A lysine projects from a helix of the target, a bacterial GIY-YIG domain-containing protein, with two acidic residues close beside it. An antibody Fv is modelled against this helix and the loop and strand that follow.

Target sequence: MNYVYILMCSDNKTYIGCTDDLKERIDRHNKGSVPATKDRLPVKLISYFAFLNKYTAFNFEKYLKSGSGRAFLKKHDIII

Starting Fv: VH: QITLKESGPTLVKPTQTLTLTCTFSGFSLSTAGVAVSWIRQPPGKALEWLASIYSKDNKQYNPSLKSRLTVTKDTSKNQVVLTMTNMDPVDTATYYCARTEGQILDYWGQGTLVTVSS VL: DIQMTQSPSSLSTSVGDRVTITCRASQDIFDYLAWYQQKPGKAPKLLIYDASKLQSGVASRFSGSGSGTDFTFTISSLQPEDVATYFCQQYWFWLYTFGQGTKLEIK

Structure prediction before any mutation:
Amino acid sequence: MNYVYILMCSDNKTYIGCTDDLKERIDRHNKGSVPATKDRLPVKLISYFAFLNKYTAFNFEKYLKSGSGRAFLKKHDIII
Amino acid sequence: QITLKESGPTLVKPTQTLTLTCTFSGFSLSTAGVAVSWIRQPPGKALEWLASIYSKDNKQYNPSLKSRLTVTKDTSKNQVVLTMTNMDPVDTATYYCARTEGQILDYWGQGTLVTVSS
Amino acid sequence: DIQMTQSPSSLSTSVGDRVTITCRASQDIFDYLAWYQQKPGKAPKLLIYDASKLQSGVASRFSGSGSGTDFTFTISSLQPEDVATYFCQQYWFWLYTFGQGTKLEIK
């Protein structure tokens, strides 16, 4: 299973990532082992999407990081 | 090797401000993913988390008490300070500081009993 | 807020017995759960984290299991020094909440 996940960080901004082990990845974030979020702790998982196909997950992550992907998230009340 | 110790007044009158200091050793608050947290325990009751402060001065407060709490740090002295305003007898509790590592409260101070009484 | 409910509130049992304490979360906390031991007049001591992982230096008779909303803490063979109050605590959400505790005694 492949996950695209969204974290709320302590700065009230989001982080979007992709992983095949969601628990392990979130734990690395909160231990300060991920450079992108180490100064923005604690982080909270607010949504994730599960995909059987890893390329689908990768492409969806790229979409969510785009301007249209952010608009999609706001439209559906996933982020503020 | 990791130790934390709470210090401050043990008796406070209603309406006064409580100031507690956590002095710690064996770790640095400059390390990412590390915080110092404050937790209290009224006699015979459950623990209640109050506040946490992280290495980049990022802070979290219990929302029910946020207007009364301030947490600050001095990394060079290995100290964290909790200030709680407008104390009331219901705030009588043992106050602990603890290290947070990866969200886990793995080392605790001995605690200090604070009594709020007229 | 995530409410943590422990059962039983107190337990009296014999040395060598298996002890089981349960904790239920009001919502899914995955495995973001810790168990603490607190002896009278002392600070809590971390025993179990991530629902099932044993903290360094903790005796192997202590164990934890569960995920989601239902969690179990076990002492496989009770020792005299295990007389204490035991709590669960969730850290899924940054607003940490604790169970009310289970007082364990030897009869």

Antibody residues are marked heavy or light and numbered sequentially along each chain; unmarked residues are the target's. All structures here are computed, and every verdict on binding is a prediction drawn from them, not a measurement.

At the outset the lysine, K23, forms salt bridges with light D31 and light D50. Light W92 and light F93 lie against L45 and K44, heavy CDR2 covers D39, L41 and P42, and heavy Q103 meets N30. Each mutant is made from the best design so far, the incumbent.

## Mutant 1

Light F30L + Y32F has a higher estimated affinity than the starting design and becomes the incumbent. Light L30 grazes L22, L45 and Y48, where phenylalanine made no lasting contact. Light F32 gives up the tyrosine's hydrogen bond to D27, stays against K23 and adds I26. Better nonpolar contact may explain the gain, though neither change is tested alone.

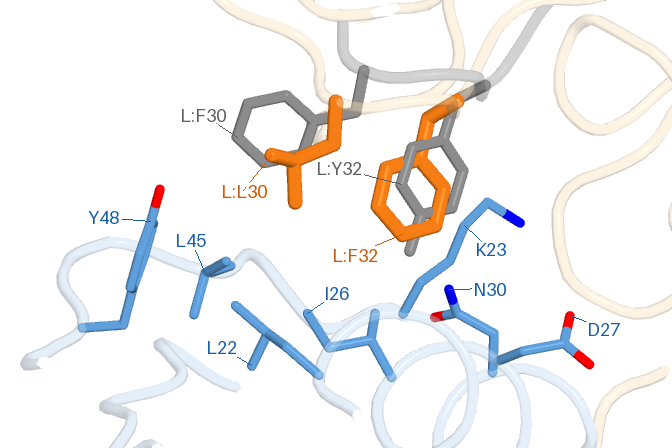
Light F30L + Y32F, old side chains gray and new ones orange, with target residues including L22, K23, I26 and D27 in blue. Dashes in these pictures mark polar contacts in a single prediction; the text goes by what most predictions agree on, which may be fewer bonds.

## Mutant 2

With heavy A32L + G33S, the predicted interaction is greatly weakened. The small originals only brush the target around K31 and G32, and the mutant cannot be placed reliably. Crowding is a possible cause.

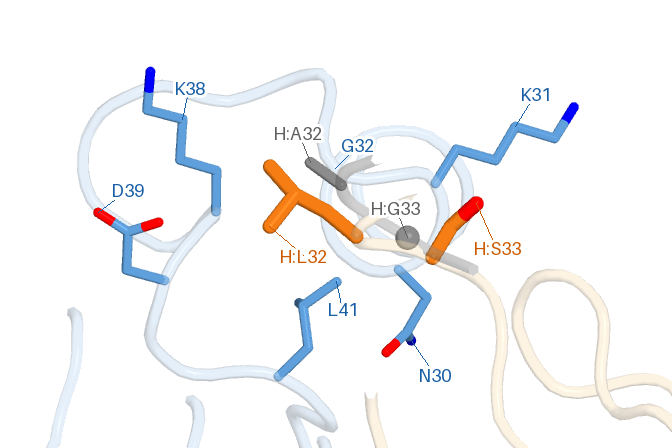
Heavy A32L + G33S near K31, G32 and K38.

## Mutant 3

Heavy K56A + light D50N is computed to be strongly unfavorable. It removes a lysine resting on D39 and the carboxylate paired with K23. No dependable structure emerges, and either loss could be responsible.

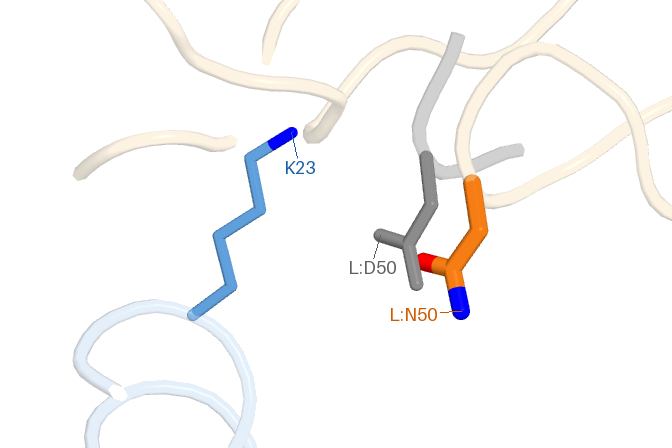
Light D50N beside K23.

## Mutant 4

Following light F93K + W94Y, predicted binding is severely impaired. Both original rings lie against K44. A new lysine there might be repelled, but the mutant's placement is too uncertain to tell.

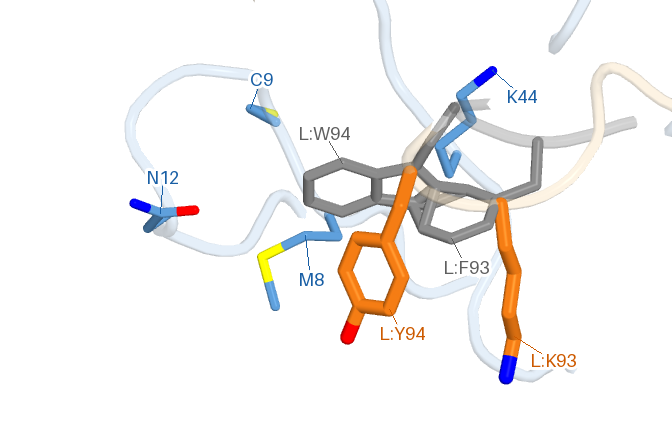
Light F93K + W94Y near M8, C9 and K44.

## Mutant 5

The affinity of light W94M is estimated to be lower than the incumbent's. A flexible chain replaces the broad ring against K44, and no trustworthy contacts are available to explain the loss.

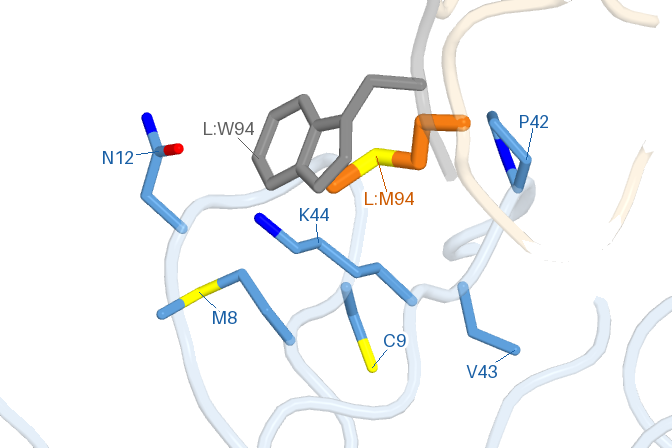
Light W94M near P42, V43 and K44.

## Mutant 6

With heavy G102A, the modelled interaction is preserved. The added methyl turns a glancing contact with N30 and K31 into packing, while light W94 loses its packing on K44. The effects may cancel, and the change is not kept.

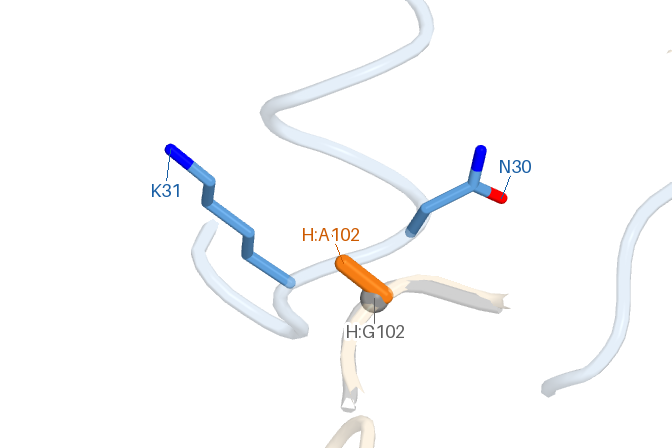
Heavy G102A beside N30 and K31.

## Mutant 7

Heavy G102A + light W94L is predicted to be unfavorable. The alanine again meets N30 and K31, the leucine adds P42 and V43 to the tryptophan's contact with K44, and light W92 gains I26. These added contacts do not explain the decline.

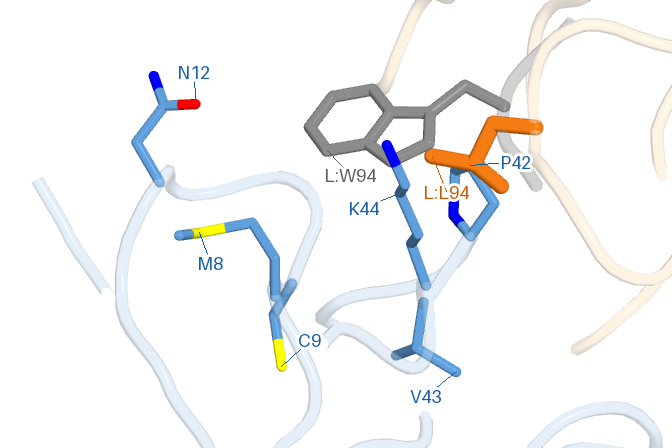
Light W94L near P42, V43 and K44.

## Mutant 8

After light W92E + W94M, the complex shows poorer computed binding and no reliable geometry. The rings on L45 and K44 are both gone. Glutamate probably suits the nonpolar L45 badly, although the methionine is already harmful alone.

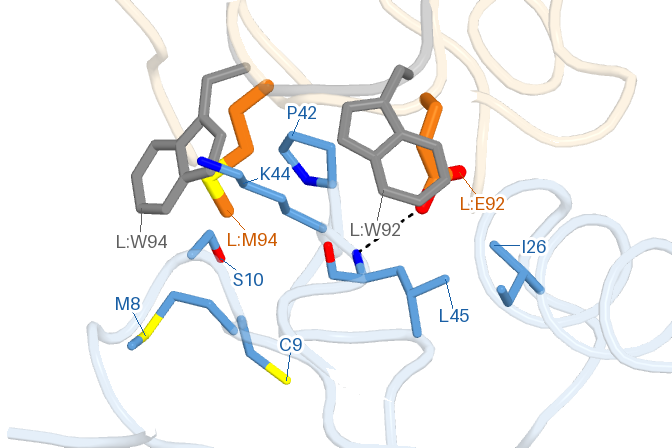
Light W92E + W94M near P42, K44 and L45.

## Mutant 9

Estimated affinity for light D50Y falls far below the incumbent's. Aspartate sits near the like-charged D27 but bridges to K23, which neutral tyrosine cannot do. That loss may dominate, though the mutant's contacts are unresolved.

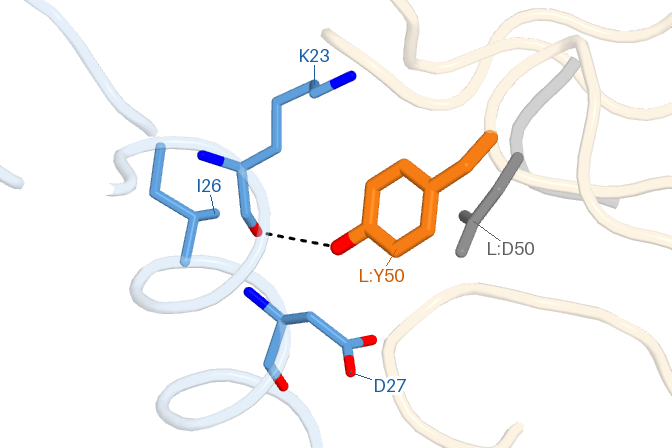
Light D50Y beside K23, I26 and D27.

## Mutant 10

With light D50R, the predicted interaction is strengthened, and this mutant becomes the incumbent. Arginine trades the salt bridge to K23 for bridges to E24 and D27, while lying along K23 and D27. Reversing the charge appears to turn a repulsive neighbor into a partner.

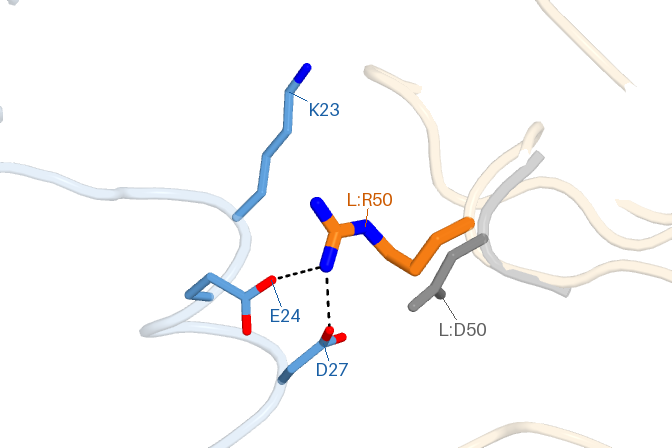
Light D50R beside K23, E24 and D27.

## Mutant 11

Light F32P + F93S has essentially no computed effect and is not kept. Ring contacts with I26 and K44 disappear, as does light D31's salt bridge to K23. In apparent compensation, K44 gains hydrogen bonds from the backbones of light S93 and light Y91, and from heavy Q103, which also reaches P42.

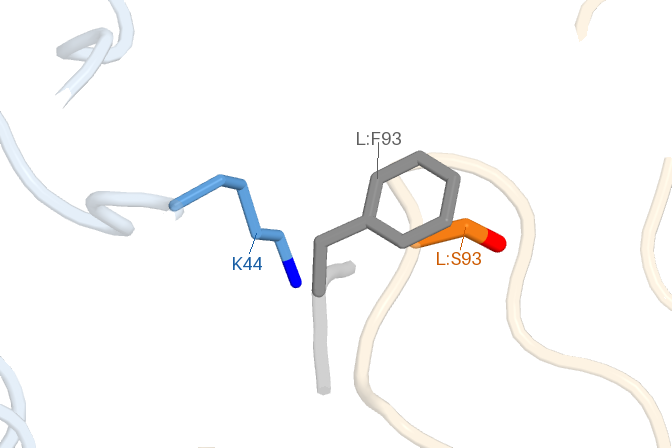
Light F93S beside K44.

## Mutant 12

Following heavy A32L alone, predicted binding is sharply impaired, and the complex cannot be modelled with confidence. Alanine only skims K31, G32 and K38, so leucine may be too bulky for the position. This change could suffice to explain mutant 2.

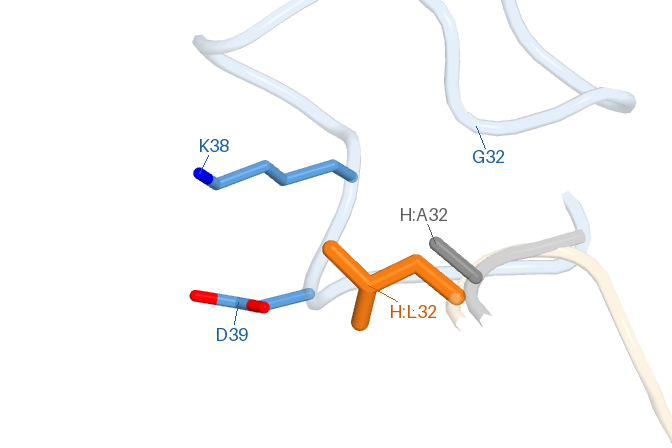
Heavy A32L near G32, K38 and D39.

## Mutant 13

Heavy Q103R + light W92F has a higher estimated affinity than the incumbent and replaces it. Arginine stays against N30 without glutamine's hydrogen bond, and the smaller ring still covers L45. Elsewhere, heavy N58 gains contact with S10 and a hydrogen bond to the D39 backbone, and light F32 settles against K23. Light D31 loses its bridge to K23, and light F93 its packing on K44. The benefit may come from this wider adjustment and cannot be assigned to either change.

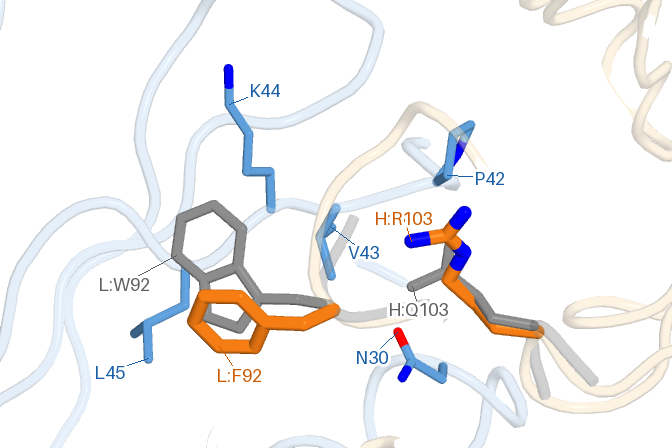
Heavy Q103R + light W92F near N30, P42 and L45.

## Mutant 14

With heavy G33Y + light F92I, the modelled interaction is weakened. Tyrosine presses on K31 and G32, which glycine only brushes, but isoleucine scarcely reaches L45, and heavy N58 loses its bond to D39. The new packing apparently fails to repay these losses.

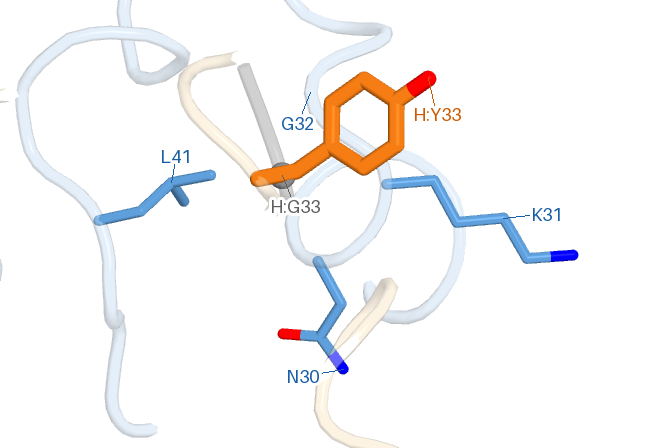
Heavy G33Y near N30, K31, G32 and L41.

## Mutant 15

Light F32Y + R50D is predicted to be strongly unfavorable. The restored tyrosine hydrogen-bonds to D27, and light D50 and light D31 bridge to K23 again. Lost are the I26 packing, the bridges to E24 and D27, and heavy N58's hold on S10 and D39, although heavy R103 gains P42. The result agrees with mutants 1 and 10.

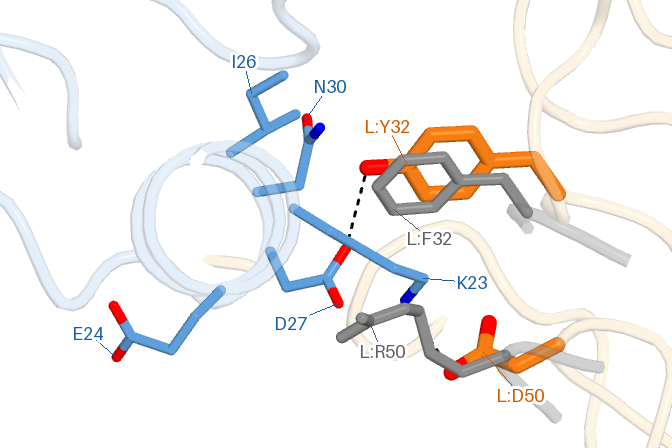
Light F32Y + R50D beside K23, E24, I26 and D27.

## Mutant 16

Following light W94L, computed binding improves, and the change is carried forward. Tryptophan here touches M8, C9, P42, V43 and K44 and hydrogen-bonds to the V43 backbone, whereas leucine keeps only P42 and K44. The contacts do not explain the gain. Since mutant 7 carries the same leucine, its value seems to depend on the surrounding residues.

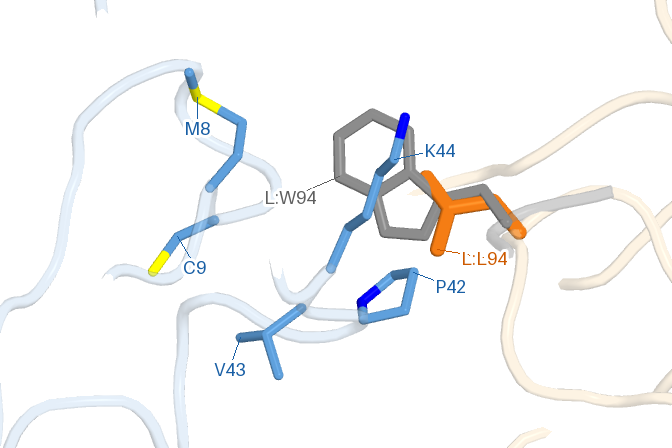
Light W94L near M8, C9, P42 and K44.

## Mutant 17

The estimated affinity of heavy G33V + Y54E is far lower than the incumbent's. The antibody shifts to a different placement, with valine on A71 and glutamate hydrogen-bonded to S68. Losing the ring on L41 and P42, adding bulk at the glycine, or both may dislodge it.

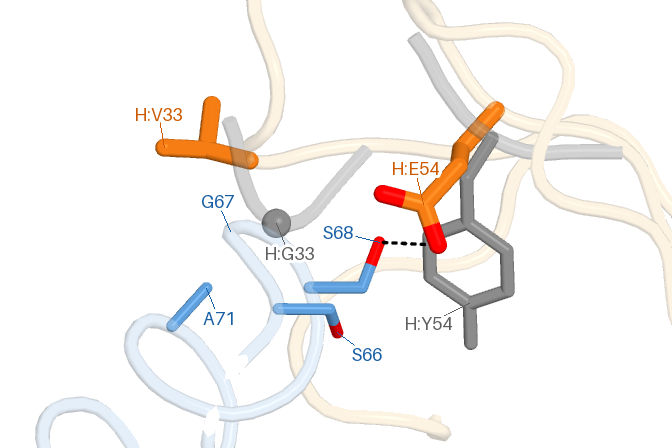
Heavy G33V + Y54E near S68 and A71, with the old binder laid onto the new pose.

## Mutant 18

With light R50W, the predicted interaction is greatly weakened. Tryptophan still lies on K23 and D27 but forms no salt bridges, and light F32 loses contact with K23. Bulk seems a poor substitute for charge here.

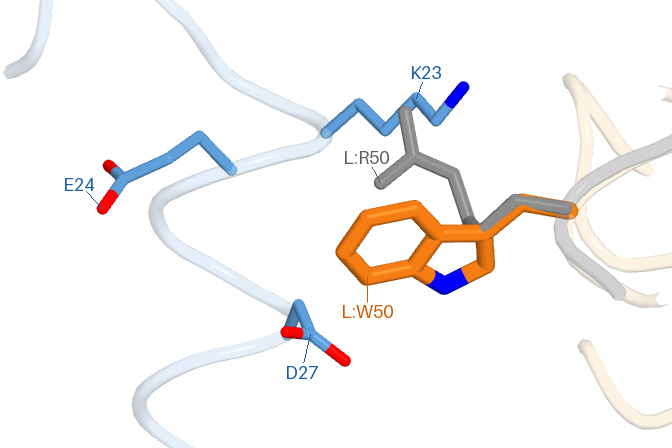
Light R50W beside K23, E24 and D27.

## The resulting design

The best design is mutant 16, predicted to bind far better than the start, with a confidently modelled interface. It carries heavy Q103R and light F30L + Y32F + D50R + W92F + W94L.

Final Fv: VH: QITLKESGPTLVKPTQTLTLTCTFSGFSLSTAGVAVSWIRQPPGKALEWLASIYSKDNKQYNPSLKSRLTVTKDTSKNQVVLTMTNMDPVDTATYYCARTEGRILDYWGQGTLVTVSS VL: DIQMTQSPSSLSTSVGDRVTITCRASQDILDFLAWYQQKPGKAPKLLIYRASKLQSGVASRFSGSGSGTDFTFTISSLQPEDVATYFCQQYFFLLYTFGQGTKLEIK

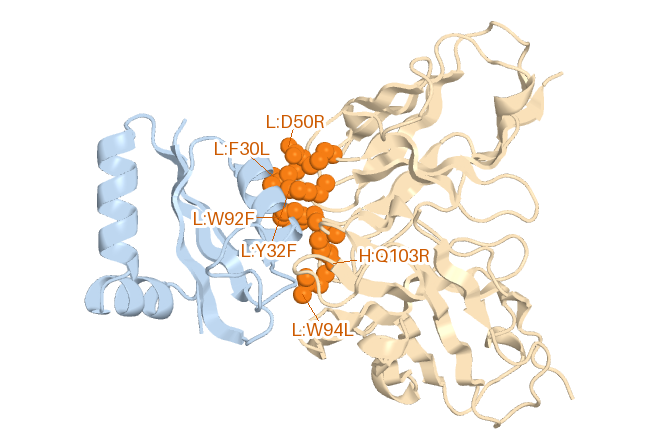
The final complex, target pale blue and binder pale orange, with side chains that differ from the start as orange spheres.

At the helix, the predictions favor arginine at light 50, paired with E24 and D27, and phenylalanine at light 32 against K23 and I26. Along the loop and strand, they favor an aromatic ring at light 92 on L45 and, in this setting, leucine at light 94 on P42 and K44. The favored heavy chain keeps heavy Y54 on L41 and P42, heavy K56 on D39, heavy N58 bonded to the L41 backbone and heavy R103 on N30, though none is tested alone.

The predictions argue against neutral aromatics at light 50 and bulk at heavy 32. Less certainly, because the changes come in pairs, they also disfavor enlarging heavy G33 or replacing the rings at heavy 54, light 92 and light 93 with charged side chains.